Binder design review for prostate and testis expressed protein 2

The target is prostate and testis expressed protein 2 from Metatheria.

Target sequence: MDKMFLLGLSLFCLLQGGEPKLGKRTKEIVCSTCEIFKKGSCLEGEGACITKVYKGCRSQSFYTYSKEIEGWGYTHAKLECVEKCGEPVVFHPWYRLVNICCSNKNQCNMGYSLA

Starting minibinder sequence: DRLRIIIRRILREVFRRMRRTRSRREIIRIGGEGIERIVRIIRRAERREERRGRLNDRVERELIRILIRAMQRIDIVIEALLN

The predicted pose of the binder on its target:
Amino acid sequence: MDKMFLLGLSLFCLLQGGEPKLGKRTKEIVCSTCEIFKKGSCLEGEGACITKVYKGCRSQSFYTYSKEIEGWGYTHAKLECVEKCGEPVVFHPWYRLVNICCSNKNQCNMGYSLA
Amino acid sequence: DRLRIIIRRILREVFRRMRRTRSRREIIRIGGEGIERIVRIIRRAERREERRGRLNDRVERELIRILIRAMQRIDIVIEALLN
């Protein structure tokens, strides 16, 4: 049983700004939802969801390959509440996903890159 | 409309080619070629509407929706062929 990971988690909790936030597990945050988000606006599926701060909001950006630019071009983003963020980059043969998550303020996933 | 007809024709061709091989690598390659063609067609349509001053949120939504549906259809067919 190699639980060095558990010891690291305990130390991490102690270093988290010195505030043992047991109430953080119950604190809520509002995330934006959107099926097709582009150029700062929601083109389809605009809405909101409520989740816990420890779960967070996600902005999932989609990129497709284009021979015209010989690279990966941005198409749109999906905004949602998540249970966990997942991999920061997901590689698929013809698309790539970039996942960015936040929980620092309501609807942070809509304008995350503004910070 | 006409864009959806063209893309539906491309998808039909892509699926026909996929069924003619049993190689996982070749099936994925065919899918990638199909998606690249569709992306090219959609981006050209987007630029054309932009030049004409007709690119609004409704048009862009429909173009992106078509792309998403094409990717989903290819993923479904590939999963069916490989499982």

All structures and binding effects described here are computed predictions, not measurements.

Trial 1 takes the starting binder as the template and puts isoleucine in place of Glu36, threonine in place of Val39 and aspartate in place of Glu60. Glu36 rests against target Lys67 and Val39 against target Thr64, while Glu60 touches target Leu43 and forms a salt bridge with target Lys38. Predicted binding is reduced, so the edits are dropped. Thr39 adds a hydrogen bond to target Thr64, Asp60 keeps the bridge, and Ile36 contacts target Tyr65 and Lys67. Removing a negative charge beside that lysine may be the cost.

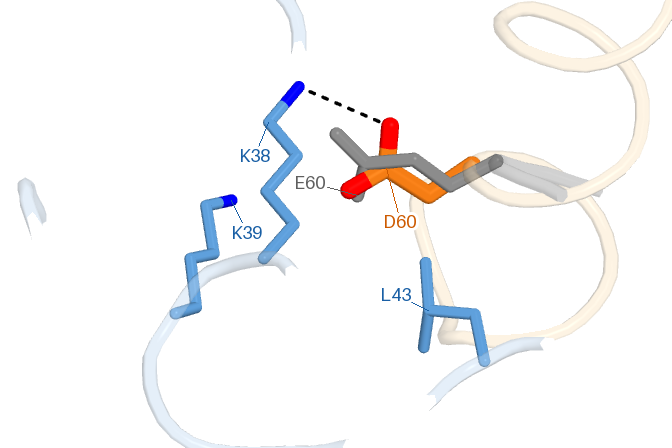
Aspartate (orange) in place of binder Glu60 (gray), with target Lys38, Lys39 and Leu43 (blue). Dashes in these pictures mark polar contacts in a single prediction; the discussion ignores those that don't recur across predictions.

Trial 2 puts leucine in place of Arg43, arginine in place of Asp57 and glutamate in place of Asp75. Arg43 grazes target Ser66 and Ile69, Asp57 lies against target Leu43, and Asp75 brushes target His92, Trp94 and Tyr95. The modelled interaction gets much weaker, and the template stays. No reliable binding position emerges to show which edit is responsible.

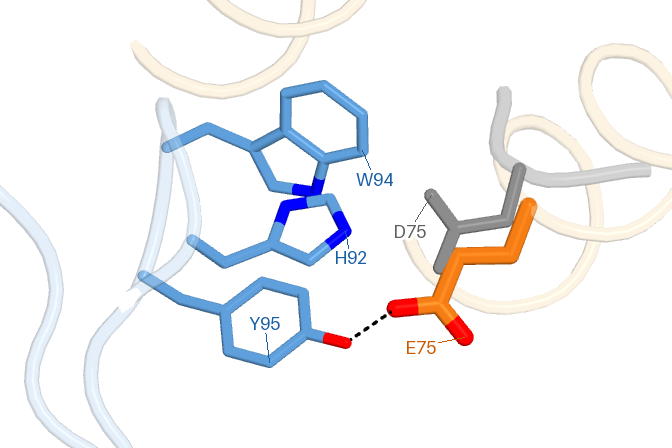
Glutamate in place of binder Asp75, with target His92, Trp94 and Tyr95.

Trial 3 has tyrosine in place of Glu60, glutamine in place of Ile64 and leucine in place of Ile78. Glu60 pairs with target Lys38, Ile64 covers target Ile36 and His76, and Ile78 meets target Trp94. The variant is predicted to bind far more weakly and is discarded. Its placement is uncertain, but tyrosine cannot form the salt bridge, which may contribute.

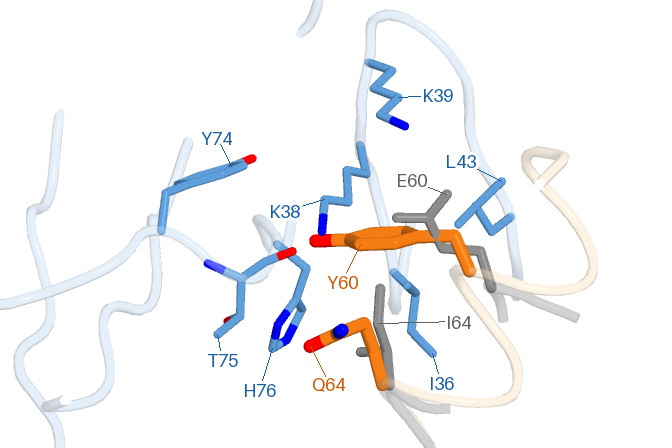
Tyrosine and glutamine in place of binder Glu60 and Ile64, overlaid on the template's pose, with target Ile36, Lys38, Leu43 and His76.

Trial 4 repeats threonine in place of Val39, beside target Thr64, and aspartate in place of Glu60, beside target Lys38 and Leu43. Predicted binding is essentially unchanged, and the template stays. The new hydrogen bond appears again and the salt bridge survives. Only Ile36 separates this variant from trial 1, which implicates it in that loss.

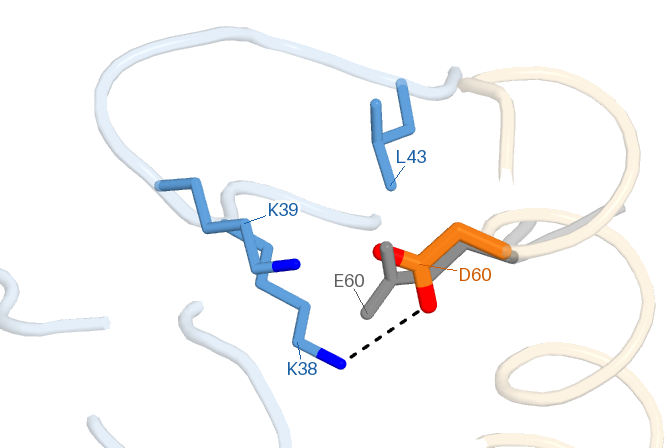
Aspartate in place of binder Glu60, with target Lys38, Lys39 and Leu43.

Trial 5 puts glutamate in place of Arg43, which skims target Ser66 and Ile69, and tyrosine in place of Asp75, at the edge of target Trp94. The result is expected to be a much weaker binder and is set aside. It has no dependable pose. One possibility is that reversing the charge at binder position 43 weakens the helix's attraction to target Glu68.

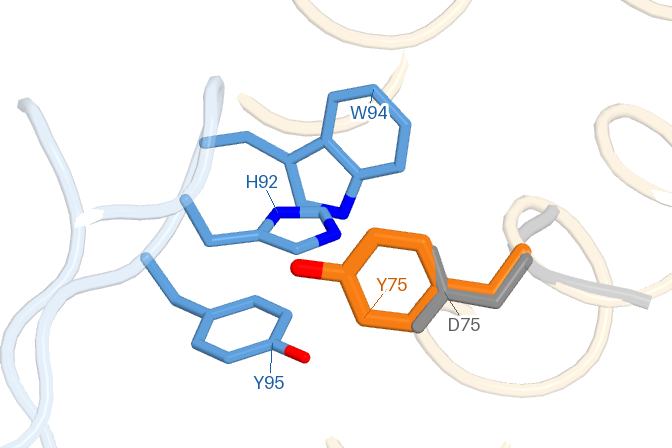
Tyrosine in place of binder Asp75, overlaid on the template's pose, with target His92, Trp94 and Tyr95.

Trial 6 again has tyrosine in place of Asp75, near target Trp94, now with alanine in place of Val39, which touches target Thr64. The pair is predicted to weaken binding and is not kept. Ala39 retains its contact. Tyr75 settles against target Trp94 while binder Ile74 loses it, so the ring may only displace an existing contact. The larger loss in trial 5 probably involves Glu43.

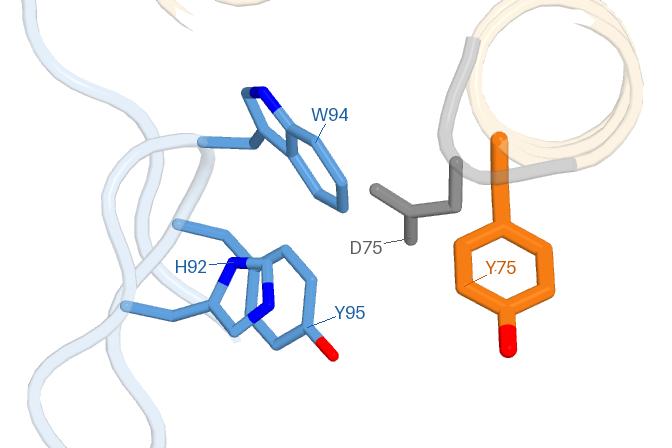
Tyrosine in place of binder Asp75, with target His92, Trp94 and Tyr95.

Trial 7 combines lysine in place of Arg40, isoleucine in place of Asp75 and valine in place of Ile78. Arg40 lies along target Glu68, and the other two sit by target Trp94. Predicted binding is sharply reduced, and the template stands. The modelled complex is too uncertain to explain why.

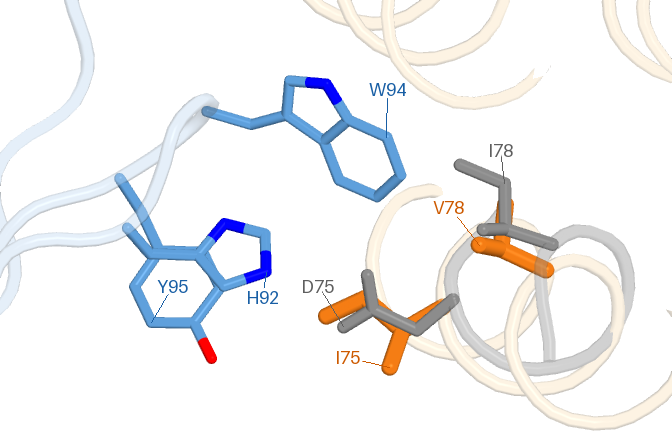
Isoleucine and valine in place of binder Asp75 and Ile78, with target His92, Trp94 and Tyr95.

Trial 8 puts tyrosine in place of Gly32, which just reaches target Trp94, and asparagine in place of Asp57, against target Leu43. The modelled interaction stays about as strong, and neither edit is adopted. Asn57 preserves its contact, and Tyr32 lies against target Pro93 and Trp94. Extra contact with this loop apparently does not guarantee a gain.

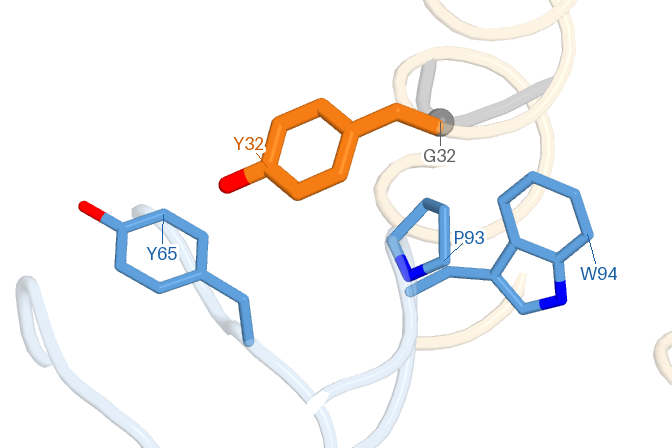
Tyrosine in place of binder Gly32, with target Tyr65, Pro93 and Trp94.

Trial 9 has lysine in place of Glu36, isoleucine in place of Val39 and methionine in place of Arg40. The originals touch target Lys67, Thr64 and Glu68, respectively. This variant is predicted to bind much more weakly and is dropped. Its contacts cannot be assigned reliably, though repulsion between the new lysine and target Lys67 is plausible.

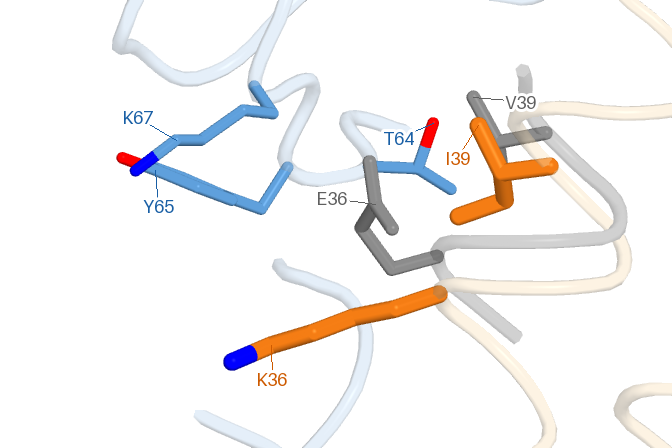
Isoleucine and lysine in place of binder Val39 and Glu36, with target Thr64, Tyr65 and Lys67.

Trial 10 puts leucine in place of Gly32, near target Trp94, and glutamine in place of Glu60, the partner of target Lys38. The modelled interaction gets weaker, so the template stays. Leu32 contacts the tryptophan, but binder Val39 loses target Thr64. Gln60 still touches target Lys38 and Leu43 without the salt bridge, suggesting that charge matters here.

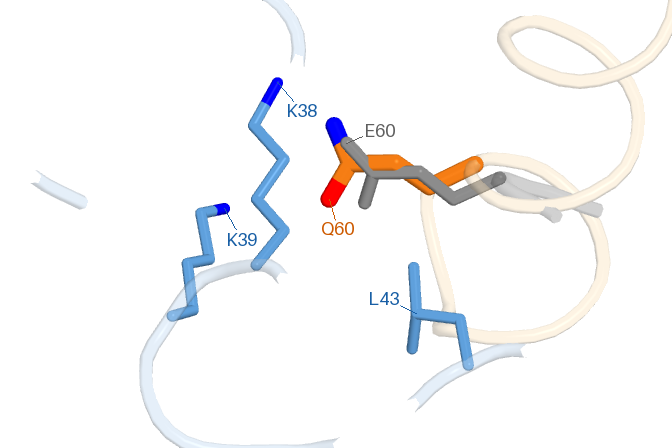
Glutamine in place of binder Glu60, with target Lys38, Lys39 and Leu43.

Trial 11 uses glutamine in place of Glu36 and histidine in place of both Arg43 and Arg44. Glu36 touches target Lys67, Arg43 grazes target Ser66 and Ile69, and Arg44 forms a salt bridge with target Glu68. Predicted binding is reduced, and the edits are discarded. Gln36 keeps its contact and His43 remains marginal. His44 offers target Glu68 only a hydrogen bond, and binder Arg40 loses that residue, so poorer charge pairing is a likely cause.

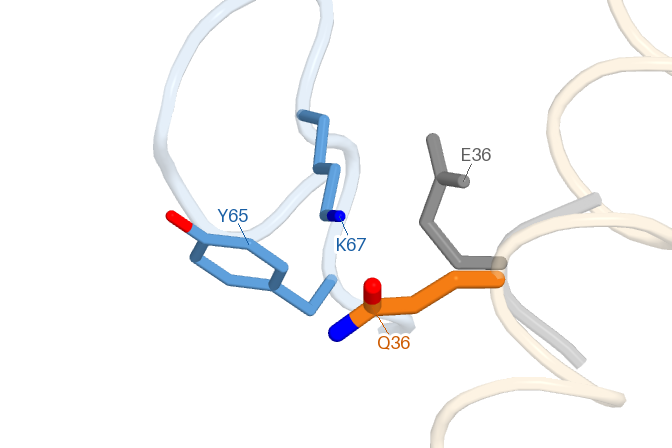
Glutamine in place of binder Glu36, with target Tyr65 and Lys67.

Trial 12 puts valine in place of Gly31 and glutamine in place of Asp75, both in faint contact with target Trp94. These edits are predicted to weaken binding greatly and are not kept. With no trustworthy pose, the cause remains open.

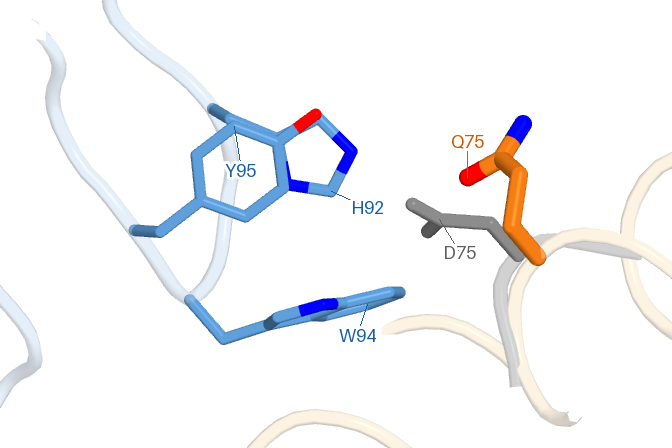
Glutamine in place of binder Asp75, overlaid on the template's pose, with target His92, Trp94 and Tyr95.

Trial 13 pairs threonine in place of Val39, against target Thr64, with asparagine in place of Asp57, against target Leu43. Predicted binding is improved, and this design becomes the template. Both contacts persist, and Thr39 hydrogen-bonds to target Thr64, plausibly because it adds a hydroxyl to a valine-like shape. Each edit has also appeared in a pair with no net effect, so neither earns the credit alone.

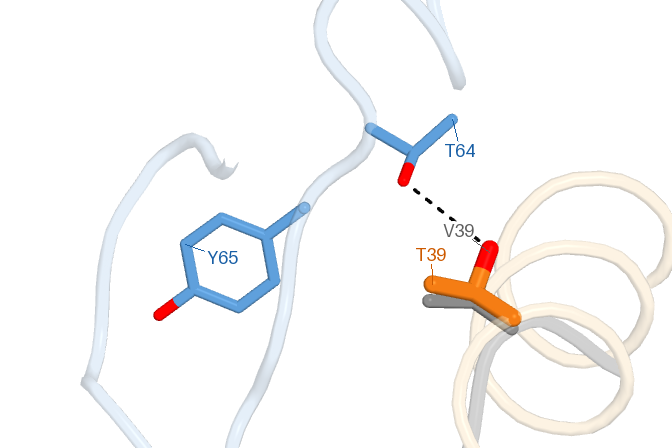
Threonine in place of binder Val39, with target Thr64 and Tyr65.

Trial 14 puts glycine in place of Glu36 and alanine in place of Ile64. In this template Glu36 touches target Tyr65 and Lys67 and hydrogen-bonds to the latter's backbone, while Ile64 covers target Ile36 and His76. The modelled interaction gets far weaker, and both edits are dropped. No clear pose emerges. The small residues probably give up packing, and glycine may also loosen the helix.

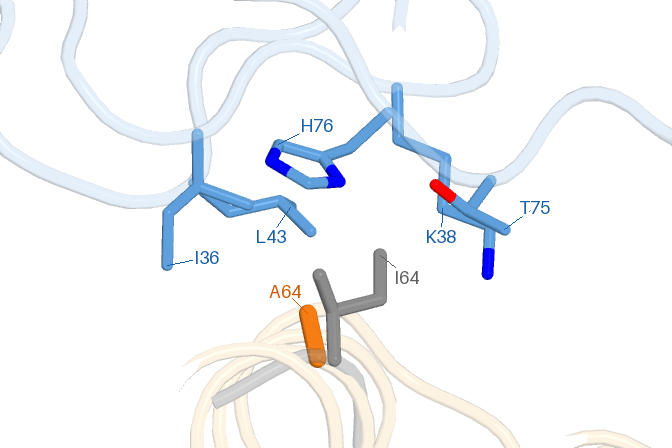
Alanine in place of binder Ile64, with target Ile36, Lys38 and His76.

Trial 15 has histidine in place of Arg43, now hydrogen-bonded to the backbone of target Gly73, and threonine in place of Glu60, which pairs with target Lys38. The variant is expected to be a weaker binder and is set aside. His43 only skims target Ser66, Thr60 keeps just target Leu43, and binder Glu46 also loses its bridge to target Lys38. These lost polar links probably account for the decline.

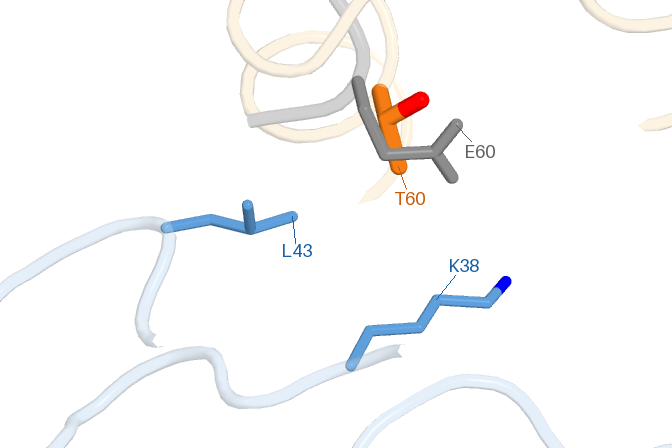
Threonine in place of binder Glu60, with target Lys38 and Leu43.

Trial 16 combines valine in place of Ile35, aspartate in place of Arg40 and aspartate in place of Glu60. The originals meet target Trp94, Glu68 and Lys38, respectively. The design is predicted to bind more tightly and becomes the template. Val35 touches target Thr64 and Trp94, and Asp60 keeps the salt bridge. Asp40 hydrogen-bonds to target Ser66 and the backbone of target Lys67. Together these contacts may outweigh placing an acid near target Glu68 and losing hydrogen bonds from binder Glu36 and Asp75.

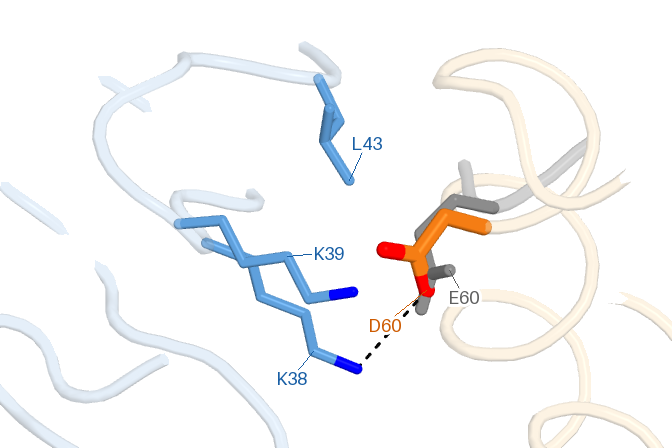
Aspartate in place of binder Glu60, with target Lys38, Lys39 and Leu43.

Trial 17 puts lysine in place of Glu50, which brushes target Lys39, and glutamine in place of Leu67, which rests on target Thr75. The edits are predicted to weaken binding, so the template stays. Lys50 makes no lasting contact, and Gln67 trades its packing for a hydrogen bond to target Thr64. Binder Asp40 and Met71 lose packing against target Ser66 and Tyr95, respectively. The new bond seems too little compensation.

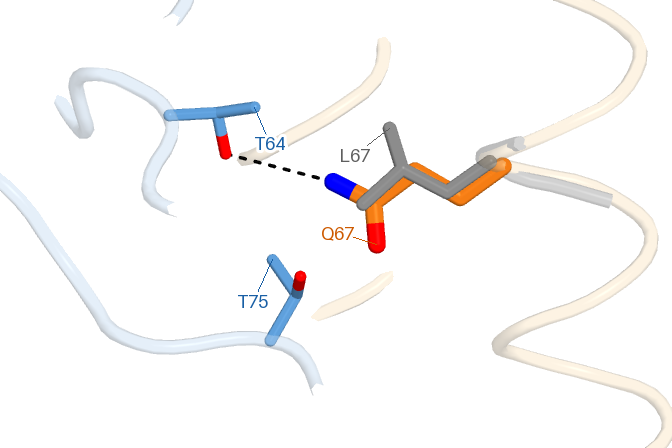
Glutamine in place of binder Leu67, with target Thr64 and Thr75.

Trial 18 has threonine in place of Val59, which has no stable target contact, and glutamate in place of Asp75, which now touches and hydrogen-bonds to target Trp94. Predicted binding is about the same, and the template is retained. Thr59 stays out of the interface, and Glu75 keeps the packing without the bond, suggesting that this bond is dispensable.

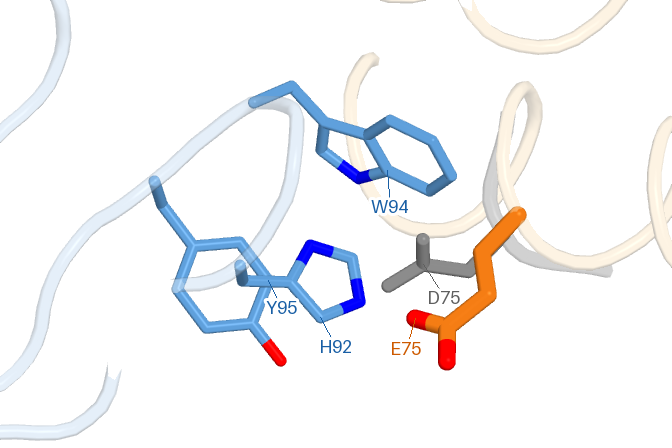
Glutamate in place of binder Asp75, with target His92, Trp94 and Tyr95.

Trial 19 puts threonine in place of Ile64, which contacts target Ile36, Lys38 and His76, and valine in place of Ile78, against target Trp94. The modelled interaction gets stronger, and both edits are kept. Binder Thr64 still touches target Ile36 and His76 and hydrogen-bonds to target Lys38. Val78 retains the tryptophan contact, and binder Asp60 gains a salt bridge to target Lys39. Threonine may suit this partly charged, partly nonpolar patch, though neither edit is tested alone.

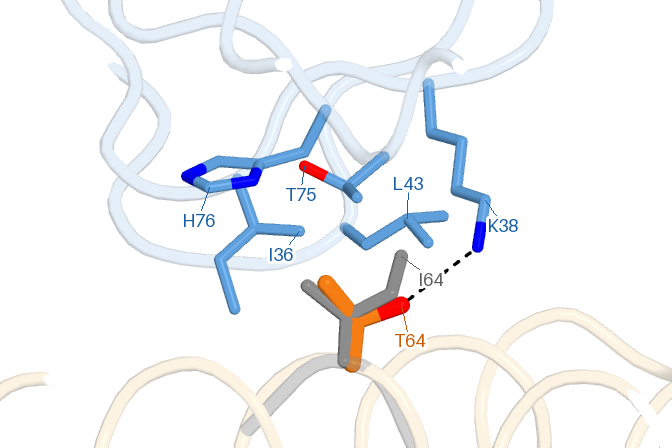
Threonine in place of binder Ile64, with target Ile36, Lys38 and His76.

The design from trial 19 is the best overall and is predicted to bind far more tightly than the start. It carries Val35, Thr39, Asp40, Asn57, Asp60, Thr64 and Val78.

Final binder sequence: DRLRIIIRRILREVFRRMRRTRSRREIIRIGGEGVERITDIIRRAERREERRGRLNNRVDRELTRILIRAMQRIDIVVEALLN

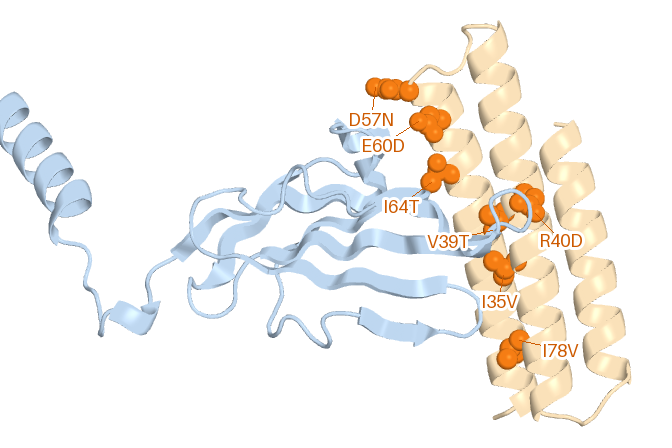
The final complex, with the target pale blue, the binder pale orange and side chains that differ from the start as orange spheres.

The predictions favor nonpolar packing flanked by matched charges along the binder's second and third helices. Binder Ile28, Val35, Met71, Ile74 and Val78 cover the target stretch from Pro93 to Tyr95, while binder Leu67 and Ile68 meet target Thr75, His76 and Ile36. Acids at binder positions 46 and 60 pair with target Lys38, and either aspartate or glutamate serves at 60. Binder Arg44 and Arg47 pair with target Glu68, and binder Arg65 with target Glu44. Small polar side chains are favored where they both pack and hydrogen-bond, as binder Thr39, Asp40 and Thr64 do.

The predictions disfavor removing the acid at binder position 36 or 60, replacing Arg43 or Arg44, making position 67 polar, or putting alanine or glutamine at 64. Larger residues at binder positions 31, 32 and 75 come with no predicted gain. Because every trial combines edits, most of these preferences are inferences about individual positions.